The surface this antibody covers on its target, a DUF3006 domain-containing protein from Halobacteria, is mostly beta strand, with a short loop and a bit of helix alongside. It mixes hydrophobic and charged side chains. All structures and binding effects here are inferred by computation, not observed in experiments.

Target sequence: MAADGTFTGVVDRFEADRAVVLLEADGETIDEIVLDKDRLPEDGRHVDAVLTIELEDGGIQEIAYEADETESRSERAQRRFDSLSQRPPTSEDDSGST

Starting Fv: VH: DVQLVESGGGLVQPGGSRKLSCAASGFPVKEFVVHWVRQAPEKGLEWVAYISRGGDKKYYADTVKGRFTISRDNPKNTLFLQMTSLRSEDTAMYYCARASMINVDGPWAMGVWGAGTTVTVSS VL: DIQLTQSPASLAVSLGQRVTISCRASESLDYNGLSALQWYQQKPGQPPKLLIYAASILKSGVPARFSGSGSGTDFSLNIHPVEEDDIAMYFCQQSYSDHSTFGGGTKLEIK

Predicted complex (target, then binder):
């Protein structure tokens, strides 16, 4: 059983020396938190980094960088972008798309 | 999809009792601290109470301590505010509000609010 | 309990102008290198909406024309440029103590 308070986090942005991380449950963002940048694993100190975050008793116990999931999400996003950019403009707005 | 819905408000006489409910959906409430905040008509916000994730620690504003009891039913994804010995100054809109689940490295904030339920204490 | 004093209590400004709302705490709100001070917007008939947490961190989805600053006991909410959608009450709130408190509120109107 996954430990209570284990969440997927995605680095959304940095504000000075702080990271804003979006927490996910079941593929949906359910919260946002702020962490010192130094609390992130070195490899996970970038936008879109996927993290596993263990919470215990109101505190962060562990933060792990998920390199494979980060790469997988990036590749999926790139494939989706490549597919859309190769499609001709839709017929309903072939000259006036917004 | 994250939502809080308060219920159980209404008209009550001074000295009376009322139990408010806060139903959470779209997230497991057991992972979050939840607060009650009230707002008297045409007035500002007043924090009322909060309860720890497990329900073992409860905090109350001095204005309600001894008269109000906060509780939670995590399996039902619901919180409660039991109010007793109600006074006219307890007349207010009552909101439940969810704090961020992470407060270890920084302050928490109330990021999710319900629409509120009104309690009116009047003779 | 920690008292929060907001000023002004109300103000009216023209569209496009800058608004600064002050919140002063009776004790320092510094906590682990951050400040336990939040700003909320409340439009008529609606619940409060979180704008800024930790004094200066903008909540996701809040327009960048909102900003917060300050530390210790003195904090400010800045709105620039002011838009019609910003007509609301604004409240500061401290989460430093287990007994949270709100400021008295500031009403913003467009003249």
């Amino acid at each position: 059983m996954a430990a209570d308070g284990t969440f997927t986090g995605v680095v959304d942005r940095f504000e000075a020396d702080r990271a804003v991380v979006l927490l996910e449950a079941d593929g949906e963002t359910i919260d946002e938190i702020v962490l010192d940048k130094d609390r992130l694993p070195e490899d996970g100190r970038h936008v879109d980094a996927v993290l596993t975050i263990e919470l215990e008793d109101g505190g962060i116990q562990e933060i792990a960088y998920e390199a494979d999931e980060t790469e997988s999400r990036s590749e999926r996003a790139q494939r989706r972008f490549d597919s859309l950019s190769q499609r001709p403009p839709t017929s309903e707005d072939d000259s006036g798309s917004t | 999809d994250v939502q809080l819905v308060e219920s159980g408000g209404g008209l009550v006489q001074p000295g009376g009792s009322r139990k408010l409910s806060c139903a959470a959906s779209g997230f497991p409430v057991k992972e979050f601290v939840v607060h009650w905040v009230r707002q008297a008509p045409e007035k500002g916000l007043e924090w009322v109470a909060y309860i720890s994730r497990g329900g073992d620690k409860k905090y109350y504003a001095d204005t309600v301590k001894g008269r109000f009891t906060i509780s939670r039913d995590n399996p039902k994804n619901t919180l409660f505010l039991q109010m007793t010995s109600l006074r006219s100054e307890d007349t207010a809109m009552y909101y439940c509000a969810r704090a961020s689940m992470i407060n270890v490295d920084g302050p928490w904030a109330m990021g999710v609010w319900g629409a509120g339920t009104t309690v009116t204490v009047s003779s | 309990d920690i008292q929060l004093t907001q000023s002004p209590a109300s103000l009216a400004v023209s569209l496009g102008q800058r608004v600064t709302i002050s919140c002063r705490a009776s004790e320092s709100l510094d906590y682990n290198g951050l400040s336990a001070l939040q700003w909320y917007q409340q439009k008529p008939g609606q619940p409060p909406k979180l704008l800024i947490y930790a004094a200066s961190i903008l909540k996701s989805g809040v327009p960048a024309r909102f900003s917060g600053s300050g530390s210790g006991t003195d904090f400010s909410l800045n709105i620039h440029p002011v838009e019609e959608d910003d007509i609301a009450m604004y409240f500061c709130q401290q989460s430093y103590s287990d007994h949270s408190t709100f400021g008295g509120g500031t009403k913003l109107e467009i003249k």

Numbering is sequential along each chain, so it differs from standard antibody schemes. Residues marked heavy or light belong to the antibody. Each candidate is built on, and compared with, the best design so far.

The first candidate has methionine in place of heavy Phe32, which packs against target Ile30 and Asp31, and arginine in place of light Lys59, which forms a salt bridge with target Glu32. The predicted direction for binding is sharply downward. The complex cannot be modelled reliably, so neither substitution can be singled out.

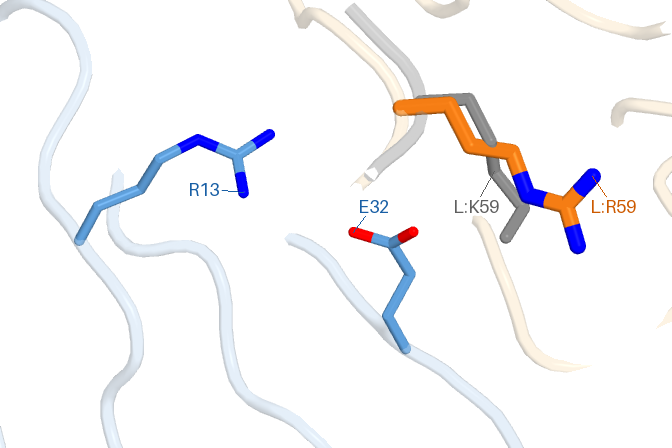
Arginine (orange) in place of light Lys59 (gray), with target Arg13 and Glu32 (blue). Here and below, any dashes link polar atoms that lie close in one sampled model; the description keeps to bonds found in a majority of the models.

Next comes isoleucine in place of heavy Arg98, which pairs with target Asp31 and hydrogen-bonds to the Ile30 backbone, plus aspartate in place of light Leu34, which rests on target Arg18. Computed binding is weaker. The aspartate forms a salt bridge with Arg18, but the isoleucine finds no lasting contact, and the light chain loses hydrogen bonds to target Arg13 and Arg18. The new charge pair apparently cannot cover those losses.

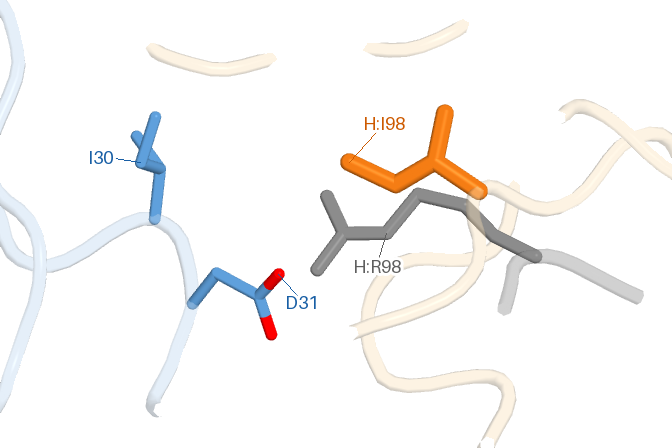
Isoleucine in place of heavy Arg98, with target Ile30 and Asp31.

Aspartate in place of heavy Val104 changes a CDR-H3 residue lying against target Gly58 and Gly59. Predicted affinity is about maintained, and the starting design stays. The aspartate only grazes target Gly59 and Ile60, suggesting the valine side chain contributes little.

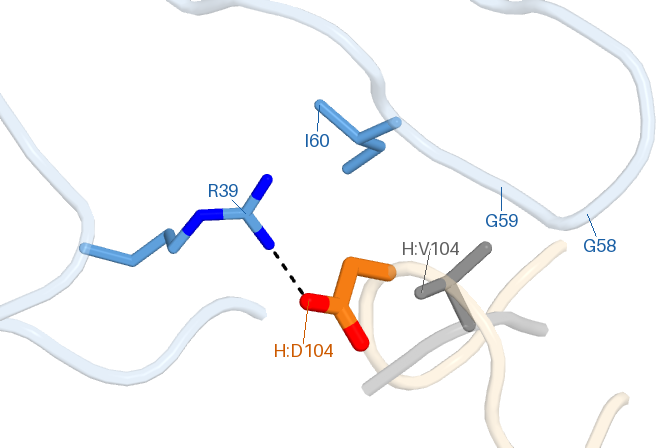
Aspartate in place of heavy Val104, with target Arg39, Gly58, Gly59 and Ile60.

Aspartate in place of light Leu34 returns beside target Arg18, now with threonine in place of heavy Met101, which nestles among target Phe7, Leu23 and Leu55. This lowers predicted binding greatly, leaving no dependable binding geometry. Threonine is probably too short and polar for that hydrophobic cluster, though the aspartate may share the blame.

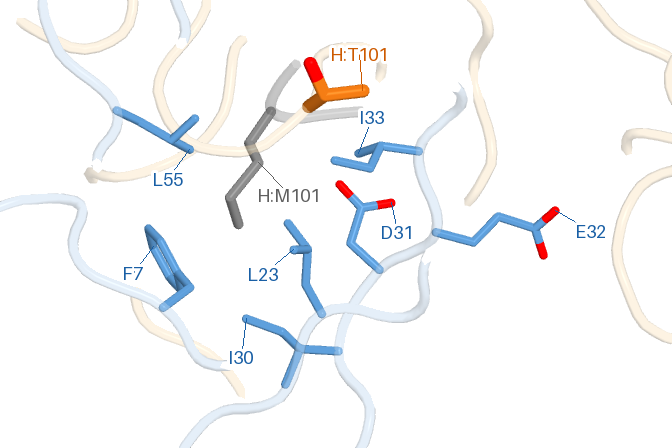
Threonine in place of heavy Met101, overlaid on the earlier pose, with target Phe7, Leu23 and Leu55.

Now leucine goes in place of both heavy Ile102, which packs against target Ile33, Leu55 and Ile60, and heavy Val104, on the target's glycine pair. Modelled binding moves neither way, and neither is kept. Heavy Leu102 still reaches Ile33 and Ile60, and heavy Leu104 meets Gly59, so similar hydrophobic shapes seem tolerated.

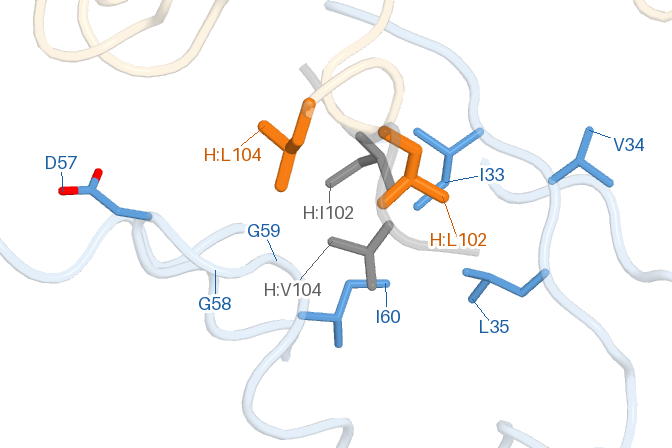
Leucines in place of heavy Ile102 and Val104, with target Ile33, Gly59 and Ile60.

Another candidate puts glutamine in place of that same hydrophobically packed heavy Ile102, and serine in place of heavy Arg53, which brushes target Asp57 and Gly58. Computed binding is far weaker, with no trustworthy placement. Burying a polar amide is a plausible cause, but the lost arginine could matter too.

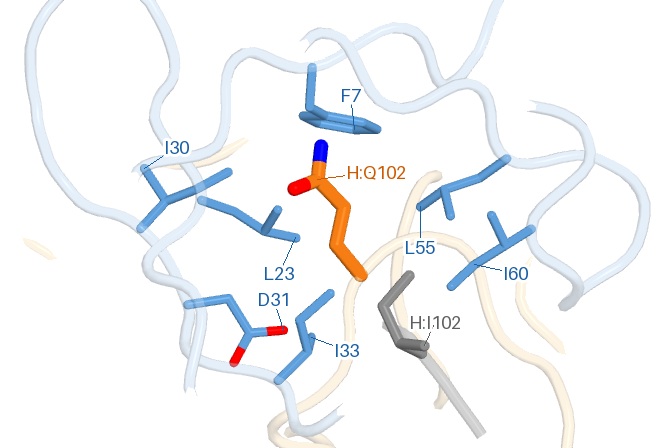
Glutamine in place of heavy Ile102, overlaid on the earlier pose, with target Ile33, Leu55 and Ile60.

Leucine in place of heavy Glu31, which leans on target Phe7, comes with aspartate in place of heavy Ser100, which hydrogen-bonds to target Asp31. Predicted affinity is roughly unchanged, so the start remains. The leucine touches target Ala3 and Phe7, while the aspartate brings negative charge close to target Asp31. A gain and a penalty may be cancelling.

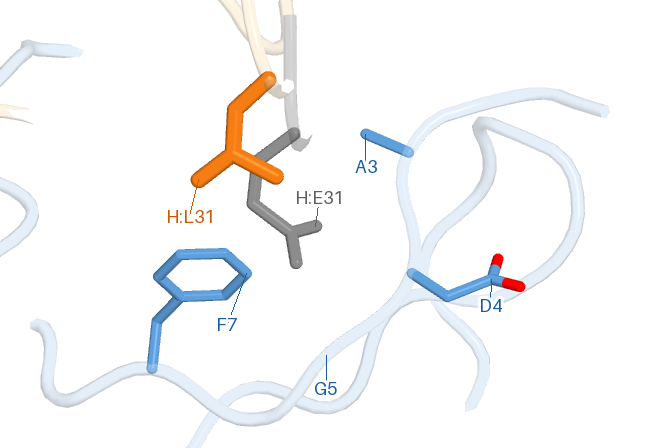
Leucine in place of heavy Glu31, with target Ala3 and Phe7.

Alanine in place of heavy Glu31 tests the position next to target Phe7 alone. It raises predicted binding and becomes the best design so far. Alanine keeps the Phe7 contact, heavy Pro28 joins it, and heavy Val104 reaches target Arg39 and Ile60. Removing a carboxylate beside an aromatic ring, on an acidic target, may let the antibody settle closer.

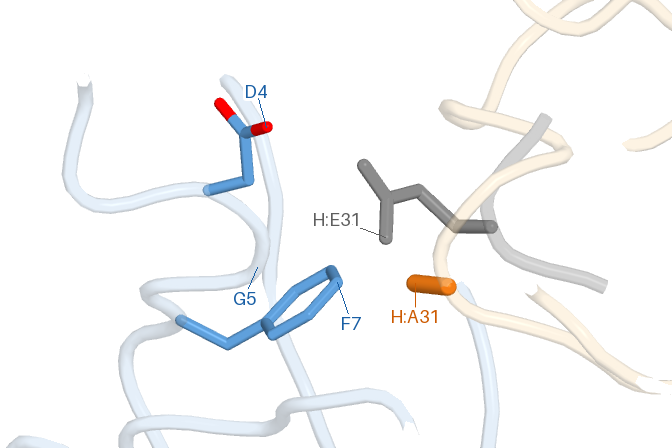
Alanine in place of heavy Glu31, with target Asp4, Gly5 and Phe7.

On that background, isoleucine goes in place of light Lys59, the partner of target Glu32. The computed effect on binding is downward. Isoleucine hardly reaches target Arg13 or Glu32, and the missing salt bridge is the likely cost, despite a new hydrogen bond from heavy Asp105 to the target's Asp36 backbone.

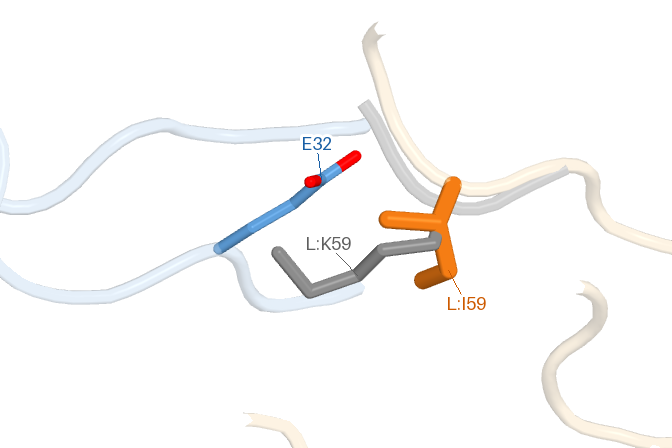
Isoleucine in place of light Lys59, with target Glu32.

The next pair is valine in place of heavy Ile102, which in this background only skims target Val34 and Leu35, and phenylalanine in place of light Leu34, on target Arg18. Computed binding is tighter, and both are carried forward. The pose shifts: valine sits against target Ile33, Leu55 and Ile60, and the ring spreads across target Arg18, Val34 and Leu35. Heavy Asn103 and Val104 gain backbone hydrogen bonds with target Gly58, while some packing elsewhere is lost. Better shape matching probably explains it, though the credit cannot be divided.

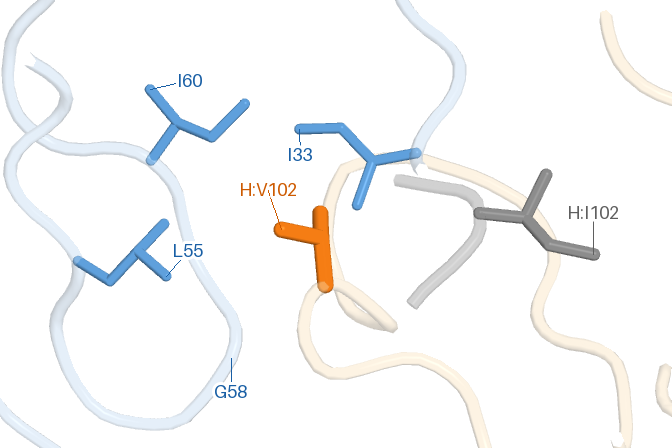
Valine in place of heavy Ile102, with the old binder overlaid on the new pose beside target Ile33, Leu55 and Ile60.

Then alanine goes in place of heavy Gly106, which has no regular target contact, and serine in place of light Gly33, whose backbone hydrogen-bonds to target Arg18. Predicted affinity improves, making this the best design so far. Alanine packs against target Val34, and serine keeps the backbone bond while adding a hydrogen bond to target Asp36. Both seem to fill unused space, and replacing glycines may also stiffen the loops.

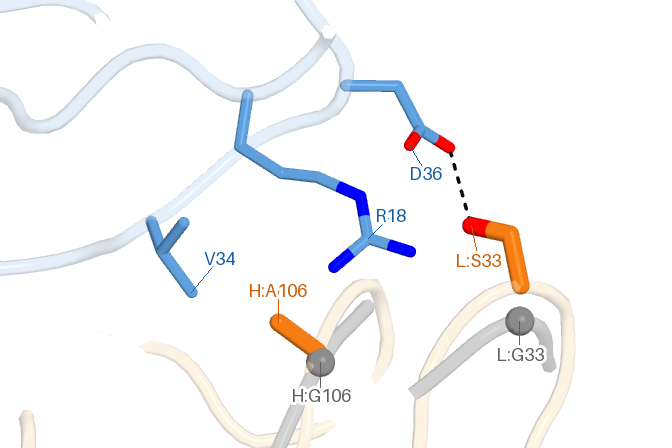
Serine in place of light Gly33 and alanine in place of heavy Gly106, with target Arg18, Val34 and Asp36.

Histidine in place of heavy Arg53, by now salt-bridged to target Asp57, is combined with alanine in place of heavy Arg98, the partner of target Asp31 and Ile30. This lowers modelled binding substantially. Histidine merely rests against Asp57 and alanine holds nothing steadily, so the lost charge pairs are the likely cause.

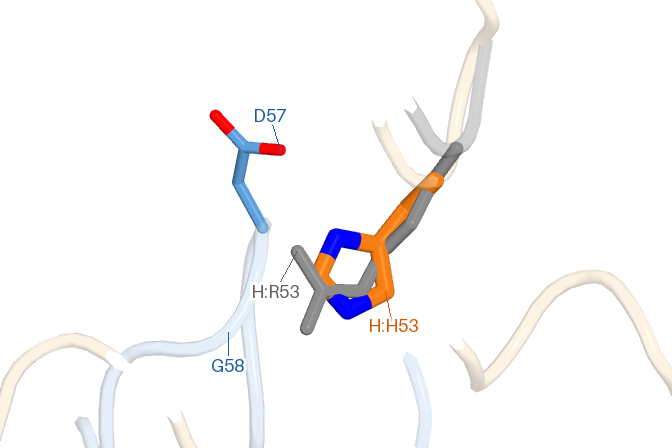
Histidine in place of heavy Arg53, with target Asp57 and Gly58.

Tryptophan in place of heavy Arg53 and arginine in place of light Lys59 alter the salt-bridge partners of target Asp57 and Glu32, respectively. Predicted binding heads steeply down. Tryptophan lies against target Glu56 and Asp57 without balancing their charge, and arginine scarcely meets Glu32. That pairing may need lysine's geometry as well as its charge.

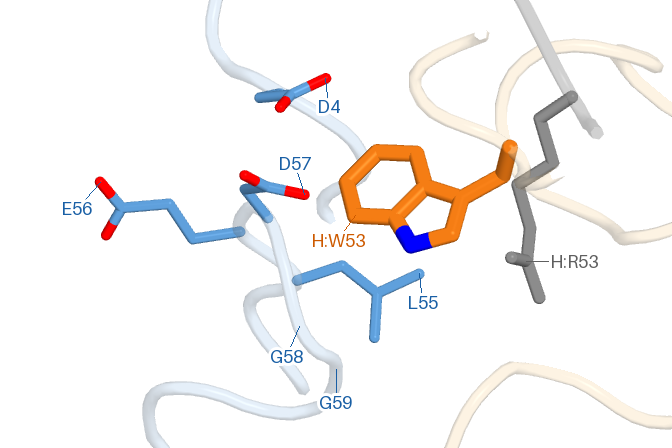
Tryptophan in place of heavy Arg53, with target Glu56 and Asp57.

Glutamate in place of heavy Arg53 reverses the charge facing target Asp57, alongside valine in place of light Leu58, whose backbone hydrogen-bonds to target Arg13. Computed binding is much weaker. Valine preserves that bond, but glutamate ends up against target Ala2, and CDR-H3 loses contacts with target Gly58 and Ile60. Repulsion from Asp57 could be unsettling this edge.

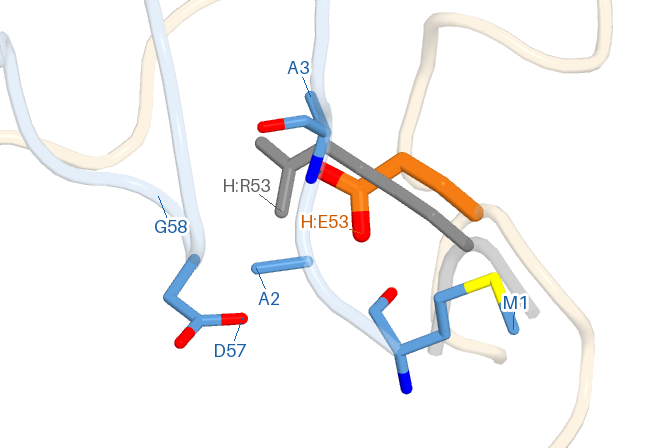
Glutamate in place of heavy Arg53, with target Ala2, Asp57 and Gly58.

Histidine in place of heavy Ser100, now only loosely near target Asp31 and Glu32, accompanies glutamate in place of light Ser60, which hydrogen-bonds to target Arg13 and Glu32. Predicted affinity worsens. Histidine remains peripheral, while glutamate touches target Leu22 and keeps only the backbone bond to Glu32. The serine hydroxyl is probably what is missed.

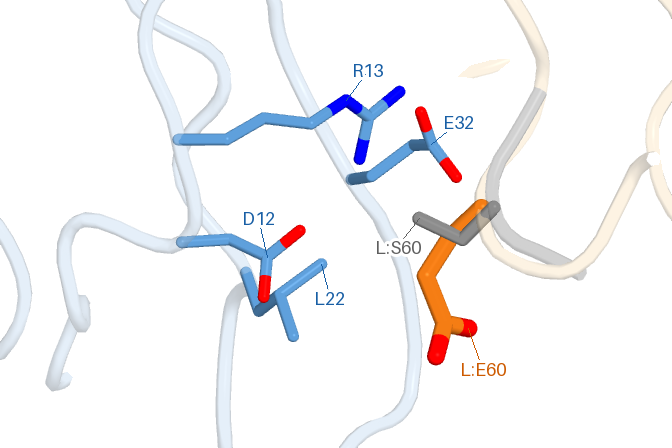
Glutamate in place of light Ser60, with target Arg13, Leu22 and Glu32.

Serine in place of heavy Met101, amid target Phe7, Leu23 and Leu55, is paired with phenylalanine in place of light Tyr53, which covers target Glu32 and Val34 and hydrogen-bonds to the former. This cuts predicted binding heavily. Serine hydrogen-bonds to target Asp31 but vacates the hydrophobic cluster, and phenylalanine keeps the packing without the hydroxyl's bond. Either loss could matter, though the threonine candidate also points toward the methionine.

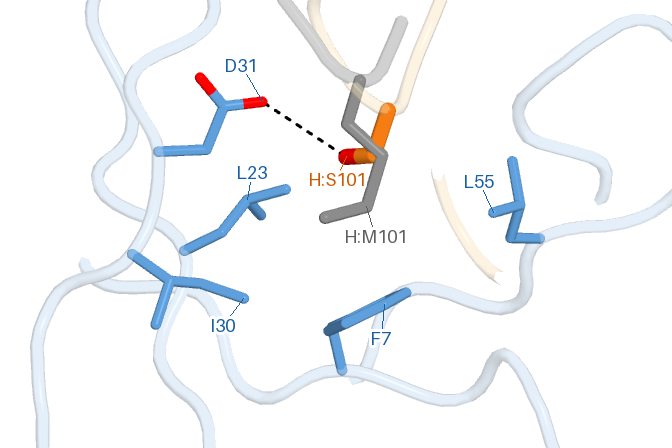
Serine in place of heavy Met101, with target Phe7, Leu23, Asp31 and Leu55.

Glycine goes in place of both heavy Asn103, backbone-bonded to target Gly58, and light Tyr53, on target Glu32 and Val34. Modelled binding falls a long way. The light-chain glycine makes no stable contact, and the heavy-chain backbone bonds to Gly58 disappear. A missing ring and a floppier CDR-H3 may both contribute.

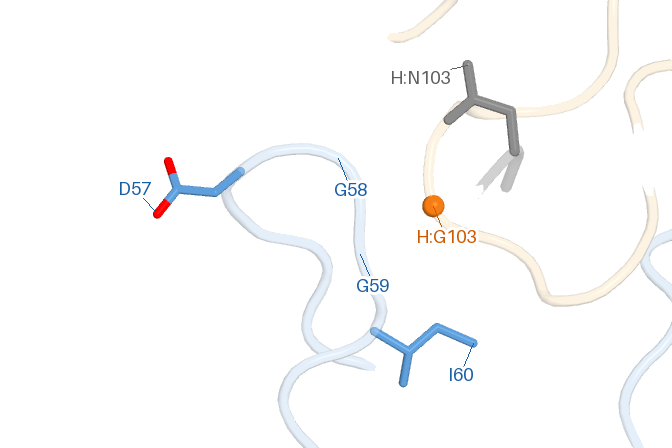
Glycine in place of heavy Asn103, with target Asp57 through Ile60.

The best design overall carries heavy Ala31, Val102 and Ala106 with light Ser33 and Phe34. It is predicted to bind far better than the start, with a confidently modelled interface.

Final Fv: VH: DVQLVESGGGLVQPGGSRKLSCAASGFPVKAFVVHWVRQAPEKGLEWVAYISRGGDKKYYADTVKGRFTISRDNPKNTLFLQMTSLRSEDTAMYYCARASMVNVDAPWAMGVWGAGTTVTVSS VL: DIQLTQSPASLAVSLGQRVTISCRASESLDYNSFSALQWYQQKPGQPPKLLIYAASILKSGVPARFSGSGSGTDFSLNIHPVEEDDIAMYFCQQSYSDHSTFGGGTKLEIK

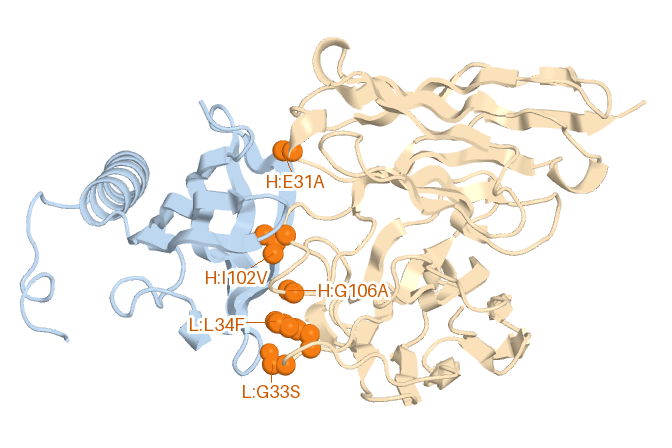
The final complex, with the target pale blue, the binder pale orange and the changed side chains as orange spheres.

Bearing in mind that most substitutions come in pairs, the predictions favor a hydrophobic CDR-H3 core: long methionine at heavy 101 for target Phe7, Leu23 and Leu55, and a compact aliphatic residue at heavy 102 for target Ile33, Leu55 and Ile60. Around it, they favor heavy Arg53, heavy Arg98 and light Lys59 facing target Asp57, Asp31 and Glu32, with the hydroxyls of light Tyr53 and Ser60 also serving Glu32.

They also favor an aromatic ring at light 34 over target Arg18 and Val34, small side chains at heavy 31, heavy 106 and light 33, and intact backbone pairing with target Gly58. Heavy 104 looks tolerant. What they disfavor is polar residues in the core, glycine at heavy 103 together with light 53, and trading salt bridges for bulk or an opposite charge.